# Editing a helical minibinder against a DUF4142 domain-containing protein

The binder covered a mostly helical surface on a DUF4142 domain-containing protein from Dyella, where a strip of hydrophobic side chains ran between charged residues, many of them acidic. The 66-residue minibinder laid two helices over this patch. Nothing was measured in a lab: the structures and the effect of every edit were computed predictions.

Target sequence: MDLTQASILLGILALATPVIYYQLKDRARHPARIHGGISKDDRRFLRRAVTVSTTEVTLSQLALKTSATALVQYMAKRIVDDCTQLNRTLTSLARRYRVNVSAEPGPDAQHKAKQLRALRGSAFDQAYDAVILEDHLKAIVLFAEAARSANAEISGFAQATLPTLDLHLKMAEELDPRVSATASPPLPPM

Starting binder: MERRRRIVDQMEEFLALYRIFRRRLRDVSDSSGPGAPAARAFLRGALRLLRRMIRDLSYELPRLAR

Predicted complex (target, then binder):
Amino acid sequence: MDLTQASILLGILALATPVIYYQLKDRARHPARIHGGISKDDRRFLRRAVTVSTTEVTLSQLALKTSATALVQYMAKRIVDDCTQLNRTLTSLARRYRVNVSAEPGPDAQHKAKQLRALRGSAFDQAYDAVILEDHLKAIVLFAEAARSANAEISGFAQATLPTLDLHLKMAEELDPRVSATASPPLPPM
Amino acid sequence: MERRRRIVDQMEEFLALYRIFRRRLRDVSDSSGPGAPAARAFLRGALRLLRRMIRDLSYELPRLAR
Repeated sequence: MDLTQASILLGILALATPVIYYQLKDRARHPARIHGGISKDDRRFLRRAVTVSTTEVTLSQLALKTSATALVQYMAKRIVDDCTQLNRTLTSLARRYRVNVSAEPGPDAQHKAKQLRALRGSAFDQAYDAVILEDHLKAIVLFAEAARSANAEISGFAQATLPTLDLHLKMAEELDPRVSATASPPLPPM
Repeated sequence: MERRRRIVDQMEEFLALYRIFRRRLRDVSDSSGPGAPAARAFLRGALRLLRRMIRDLSYELPRLAR
């Protein structure tokens, strides 16, 4: 059995053991604490959500400058607009609950942007799409967690945002076969 | 509330697997050994499946938020 076959078998076993991951994670978890109408988990949500929305704006602005692909341009513009609006609401919530947040790109956003700047053409499009896919899955999980918040403002915001994140994910998934192809068909205007 | 907690926990498990397989796909994409194309195909399929599973769970949450 070579290394590649061993990796495939390990992947199958990892898919078959979500209960093991759940038990390990549950043992390490602490109960959420609520102080003054916002929990420790809610404070972490606000900080992480600002970081995510800022990252998505940063990377998608780079895609608007770099990609000549109409599909990528359209998705990137939508993400910039939606995540800029999300960032405004998140910053307002963070201010209201006295949570320190920064709207500046953090080290992860800067690192991802540096990697993407080194690419052009279909290589850029494929790398950008892959990053968007993973980042929006992370965001969906983050917002799904916040949708459980006892604070109705936090849970309501999170629930209202999930459809937007799902739309971005769908756009990125439909883009995946097209940016991976040798020639991408043009998209009709949306 | 308890059903929404289980759904989110399950989404987190699938996300952890997704990130592992994505890292593995990057590692294998630089390889040219025999079996590398099969590993890439498997990993791409696993990533598609995990994305679908996370998305399907996210559709359940709005129905439970009452």

On helix 1, binder V8, M11, L15 and Y18 followed the strip formed by target A144, V141, I140 and L137. Binder R4 and R5 lay against target R148 at one end, while binder R19 and R22 formed salt bridges with target E134 at the other. From helix 2, I54 and L61 joined the hydrophobic contact, and R51, R55 and Y59 reached the acidic edge around target D166 and E173.

A script chose the edits, making each mutant from the best design so far, called the incumbent here.

## Helix 1 along the charged rim

E12M scored about level with the starting design. Binder E12 had rested on target V141, close to the like charge of target E145. Methionine kept the V141 contact and removed the charge, and the binder shifted on the target. Relieving that repulsion was apparently not enough to matter, and the edit was not kept.

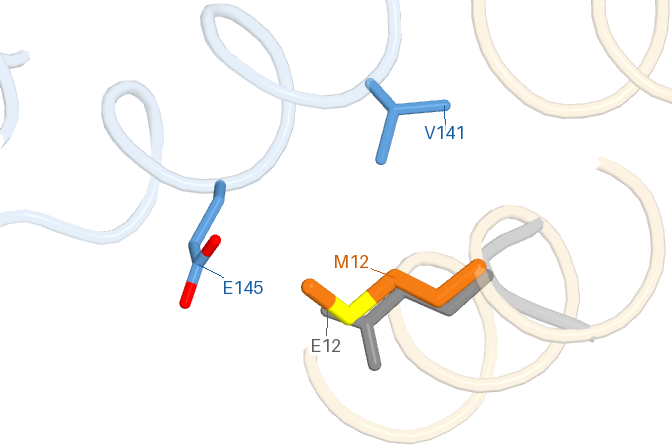
Binder E12M near target V141 and E145, with the old binder overlaid on the new pose, the old side chain in gray, the new one in orange and target residues in blue. In every panel, a dashed line is a polar contact in that particular model; the text goes by what most predictions agree on, which may be fewer bonds.

D9E/R19D came out behind in the prediction. Binder D9 had no consistent partner, whereas R19 had paired with target E134 while sitting near target K138. The mutant could not be placed reliably on the target. An aspartate facing E134 would plausibly turn attraction into repulsion, although this pair alone could not show which edit was responsible.

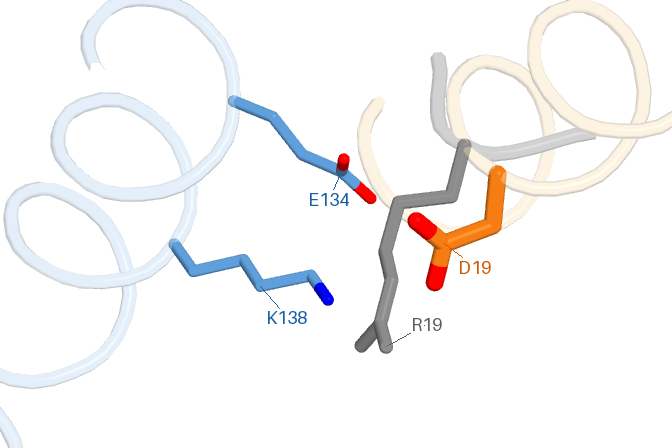
Binder R19D with target E134 and K138.

## Helix 2 over target L137, and the R148 end

I54P scored far below the incumbent. Binder I54 had sat against target L137, and with proline there the prediction found no dependable binding arrangement. Proline lacks the backbone NH that a helical hydrogen bond needs, so it probably distorted the stretch of helix 2 that also presented R51 and R55.

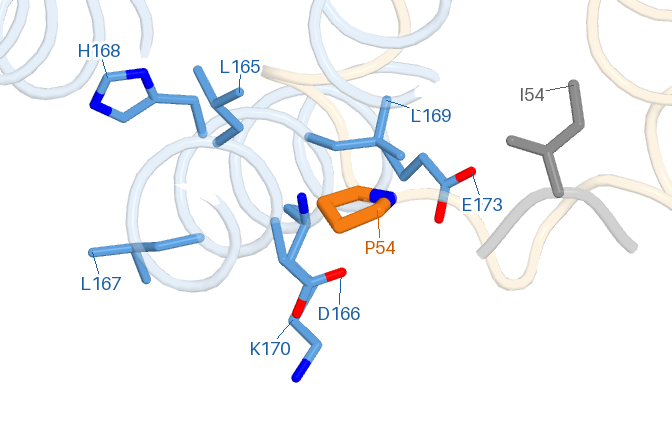
Binder I54P, overlaid on the earlier design's pose, with target residues including D166, L169, K170 and E173.

R5E left the prediction essentially unchanged. Near the start of helix 1, binder R5 had leaned on target R148 despite their shared positive charge. Glutamate preserved the contact and added a salt bridge. One possible reason this earned nothing is that an ion pair at an interface edge competes with water. R5 stayed.

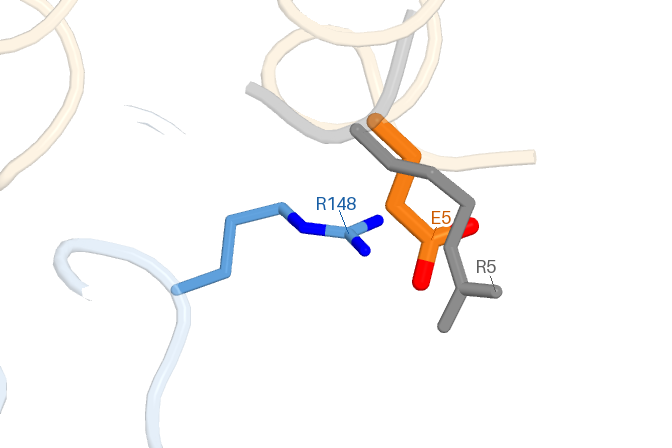
Binder R5E beside target R148.

The double mutant R51L/I54Y came out far behind. Binder R51 had stretched across target L133 and L137 to form a salt bridge with E173, and binder I54 had also covered target L137. No trustworthy pose emerged for the mutant. Leucine cannot pair with an acid, and tyrosine may have been too bulky for the isoleucine's place, so either edit or both could have caused the loss.

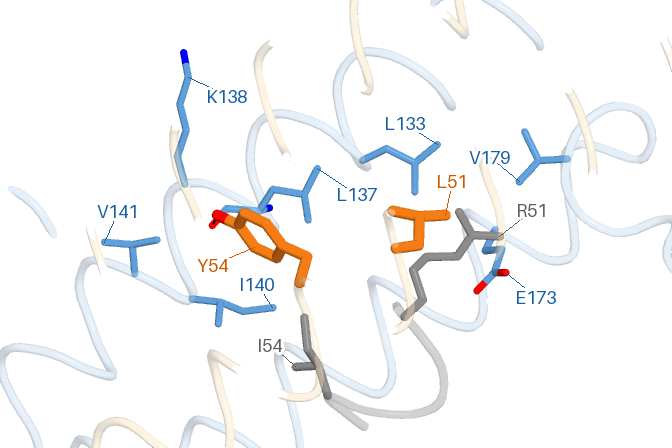
Binder R51L/I54Y with target residues including L133, L137, I140, V141 and E173.

## Around target V141 and off the contact face

E12A/L49H scored far above the starting design and became the incumbent. Alanine at binder position 12 only grazed target V141 and put no negative charge beside target E145. Position 49, on helix 2, made no lasting target contact as either leucine or histidine. The pose moved, and binder R4 stopped resting on target R148.

Charge removal alone was an unlikely explanation, since E12M had done that without benefit. A smaller side chain may have let helix 1 settle differently, or H49 may have acted through the binder's own fold. No mutant separated the two edits, and both were carried forward.

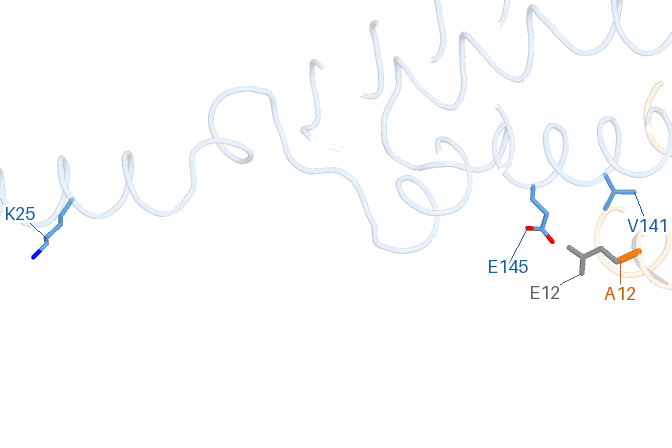
Binder E12A with target K25, V141 and E145.

F14Y fell below this new incumbent. Neither ring at this helix 1 position made steady contact with the target, although the pose changed. The contacts did not explain the loss; perhaps the added hydroxyl disturbed packing within the binder.

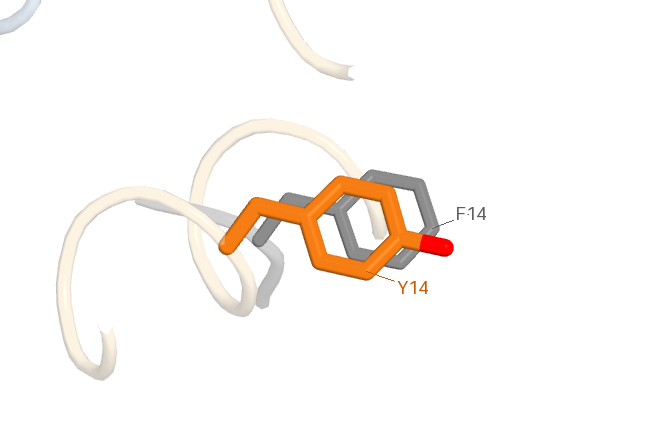
Binder F14Y, with no target residue near enough to be drawn.

## The acidic edge at target E173

R51Y/S58P came out far behind in the prediction. In the incumbent, binder R51 lay over target L133 and L137 and paired with both E173 and D176, while binder S58 just brushed target I140 and L162. The mutant had no reliable placement. Tyrosine removed the positive charge facing those acids, and proline again threatened helix 2. Both were reasonable suspects, but their effects could not be told apart.

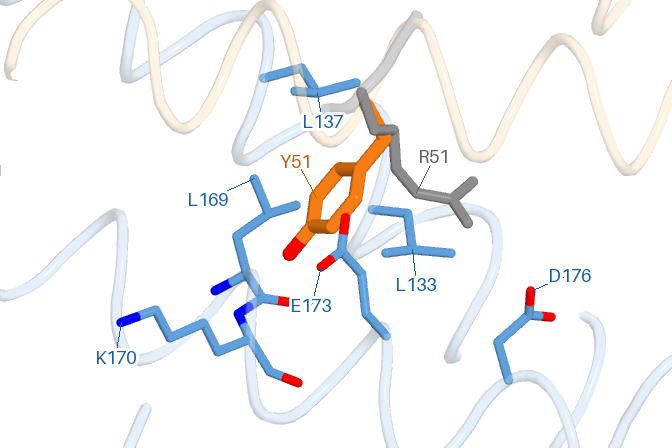
Binder R51Y, overlaid on the earlier design's pose, with target L133, L137, L169, K170, E173 and D176.

## The start of helix 1 against target A144 and R148

R4S scored above the incumbent and was kept, joining E12A/L49H. Binder R4 had made a hydrogen bond to the backbone of target A147. In a shifted pose, serine bonded to target R148 instead. A small, neutral hydroxyl group plausibly suited this spot because it could engage the target's arginine without bringing another positive charge close to it.

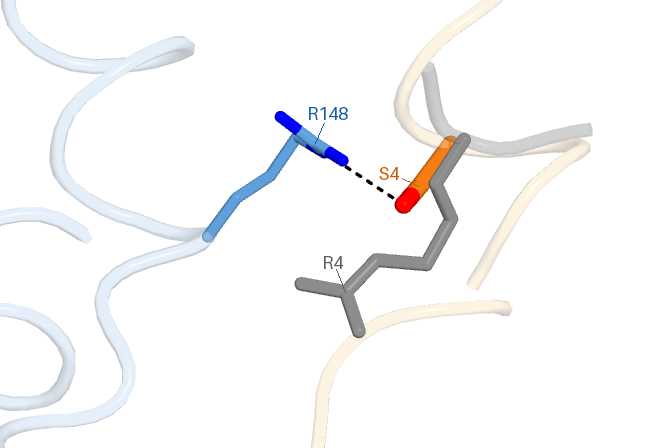
Binder R4S beside target R148, with the old binder superimposed on the new pose.

On that background, R5E/A46L came out neither ahead nor behind. Binder E5 once more replaced a like-charge contact with a salt bridge to target R148, and position 46 on helix 2 had no regular target partner before or after. The pose shifted, but the better charge match again brought no visible gain, and neither edit was retained.

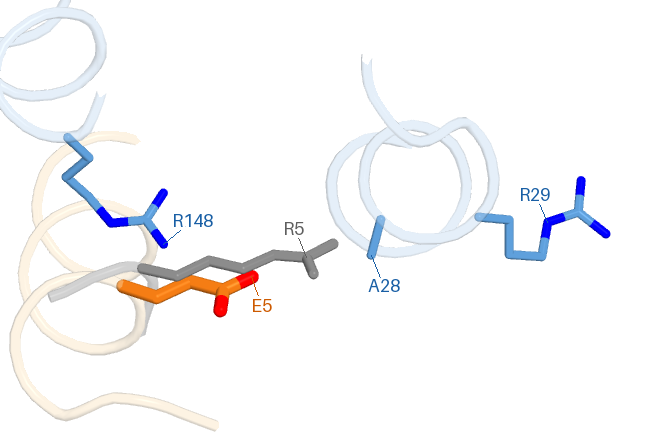
Binder R5E, from R5E/A46L, with target A28, R29 and R148.

V8L scored below the incumbent. Leucine touched the same target residues as valine had, namely A144, E145 and R148. However, the binder moved, and its M11 and L61 both lost contact with target A144. The longer side chain seems to have propped its neighbours away from that small residue. An edit can keep all of its own contacts and still cost contacts elsewhere.

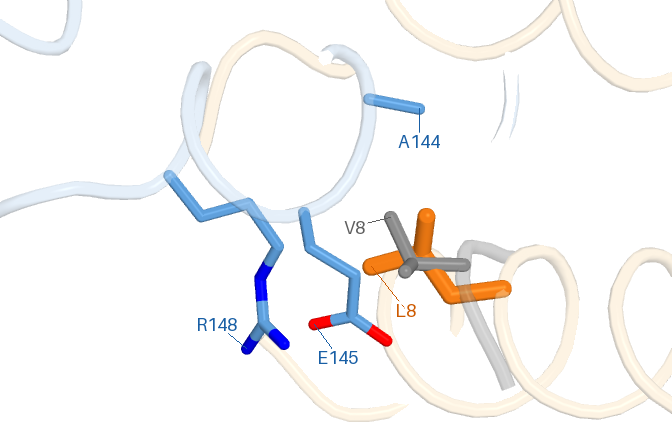
Binder V8L with target A144, E145 and R148.

R5E/A41V finished roughly even with the incumbent and was set aside. Glutamate again formed the salt bridge to target R148 that binder R5 could not, while position 41 on helix 2 remained without a stable target contact in the altered pose. Alone or with another edit, reversing the charge at position 5 had made no appreciable difference.

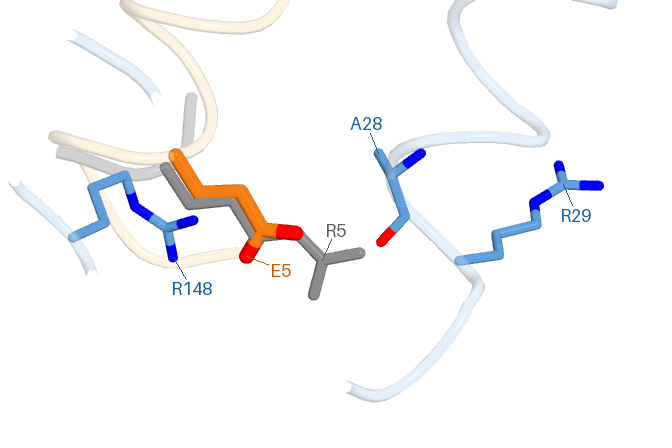
Binder R5E, from R5E/A41V, with target A28, R29 and R148.

## The arginines facing target E134 and E173

R19Q also scored about the same as the incumbent. Binder R19 had formed a salt bridge with target E134 but also lay near the positive K138. Glutamine only skimmed those residues, and the pose shifted. Losing an attraction and a repulsion together may have roughly cancelled out. R19 stayed, but its salt bridge looked dispensable, so the earlier D9E/R19D loss probably involved more than removing it.

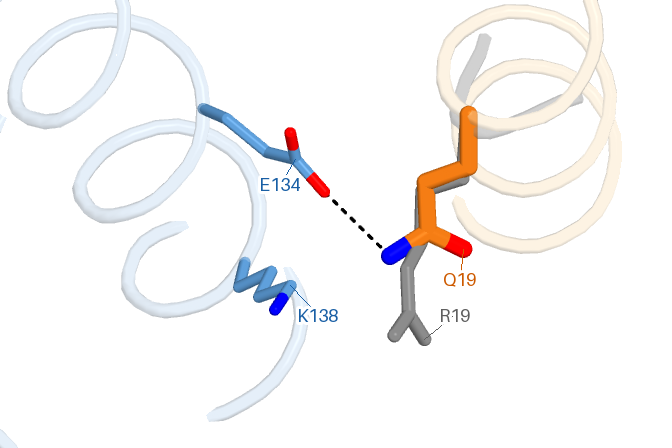
Binder R19Q with target E134 and K138.

R51H landed far below the incumbent. Histidine still lay against target L133, L137 and E173, but offered a hydrogen bond to E173 in place of arginine's salt bridges with E173 and D176. The binder repositioned, so that its R63 met target L162 and P163 and paired with D166. Meanwhile, binder M11 left target A144 and binder R19 left target E134.

This mutant isolated position 51, as the earlier pairs had not. Histidine is shorter than arginine and mostly neutral, which suggested that the site needed reach and positive charge together. The leucine and tyrosine mutants were consistent with that reading.

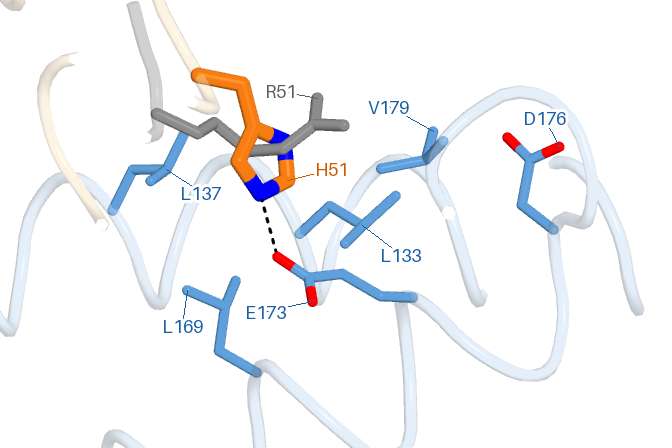
Binder R51H with target L133, L137, L169, E173, D176 and V179.

## The periphery and the ends of the hydrophobic strip

A46L by itself made no real difference to the prediction. Neither alanine nor leucine at this helix 2 position engaged the target consistently, though the pose moved. The extra bulk appeared to be tolerated, as in R5E/A46L, and the incumbent stood.

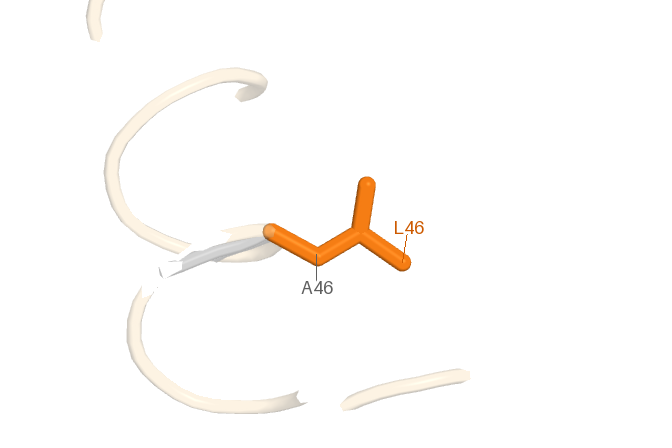
Binder A46L, with the old binder overlaid on the new pose and no target residue close enough to show.

D9E scored on a par with the incumbent and was not adopted. Binder D9 had lacked a steady partner, and the longer glutamate just reached target L24. As the pose shifted, binder S4 settled against target R148 and binder E13 against target I20 and L24, without any net benefit. This result pointed toward R19D as the harmful half of D9E/R19D, although the background had changed since then.

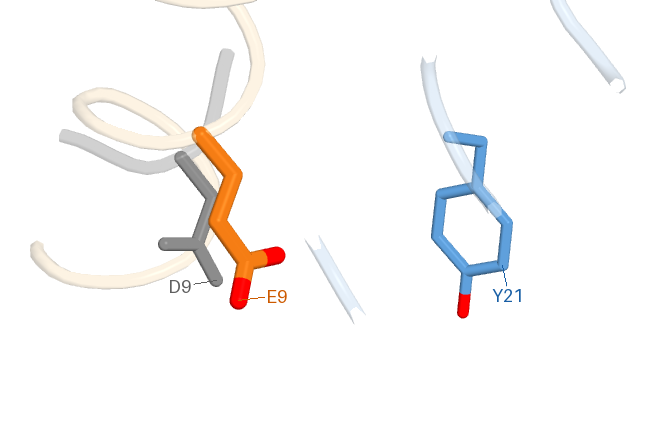
Binder D9E with target Y21.

R19I/L61F came out behind in the prediction. Isoleucine at binder position 19 gave up the salt bridge to target E134 and lay against K138. Near the end of helix 2, where L61 had touched only target A144, phenylalanine spread onto A147, R148 and L162 as well. The accompanying shift brought binder R44 against the like-charged target R178. That repulsion, the ring's bulk or a hydrophobic residue on the charged rim could each have contributed, and the two edits were not tested separately.

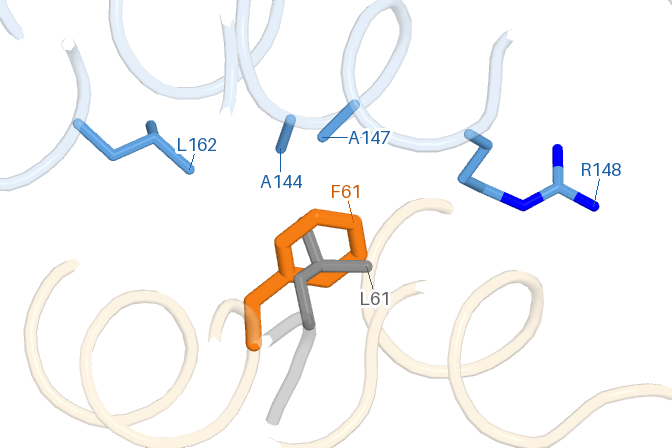
Binder L61F with target A144, A147, R148 and L162.

## The interface as a whole

The best design overall was R4S/E12A/L49H, which scored far above the start and had a confidently predicted interface.

Final binder: MERSRRIVDQMAEFLALYRIFRRRLRDVSDSSGPGAPAARAFLRGALRHLRRMIRDLSYELPRLAR

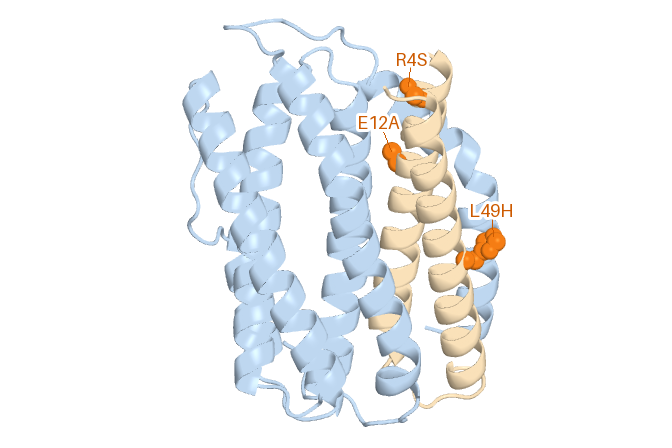
The whole final complex, with the target in pale blue, the binder in pale orange and the side chains changed by R4S/E12A/L49H as orange spheres.

The predictions favored a binder that covered target L137, V141 and A144 with hydrophobic side chains, supplied here by V8, M11, L15, Y18, I54 and L61. Fit seemed to count for more than bulk, with valine preferred to leucine at position 8. The clearest charged requirement was arginine at binder position 51, long enough to cross target L133 and L137 and pair with E173 and D176. Binder R22, R55 and Y59 also met target acids in the final model, though no edit tested them.

Along the rim, the predictions preferred a small polar serine at binder position 4, beside target R148, and alanine at 12 in combination with histidine at 49. Position 5 accepted either charge, and position 19 accepted arginine or glutamine. They disfavored replacing R51, enlarging V8 and adding a hydroxyl to F14, as well as proline in the contacting stretch of helix 2. On the weaker evidence of paired edits, they also argued against an acidic or hydrophobic residue at 19 and large aromatic rings at 54 or 61.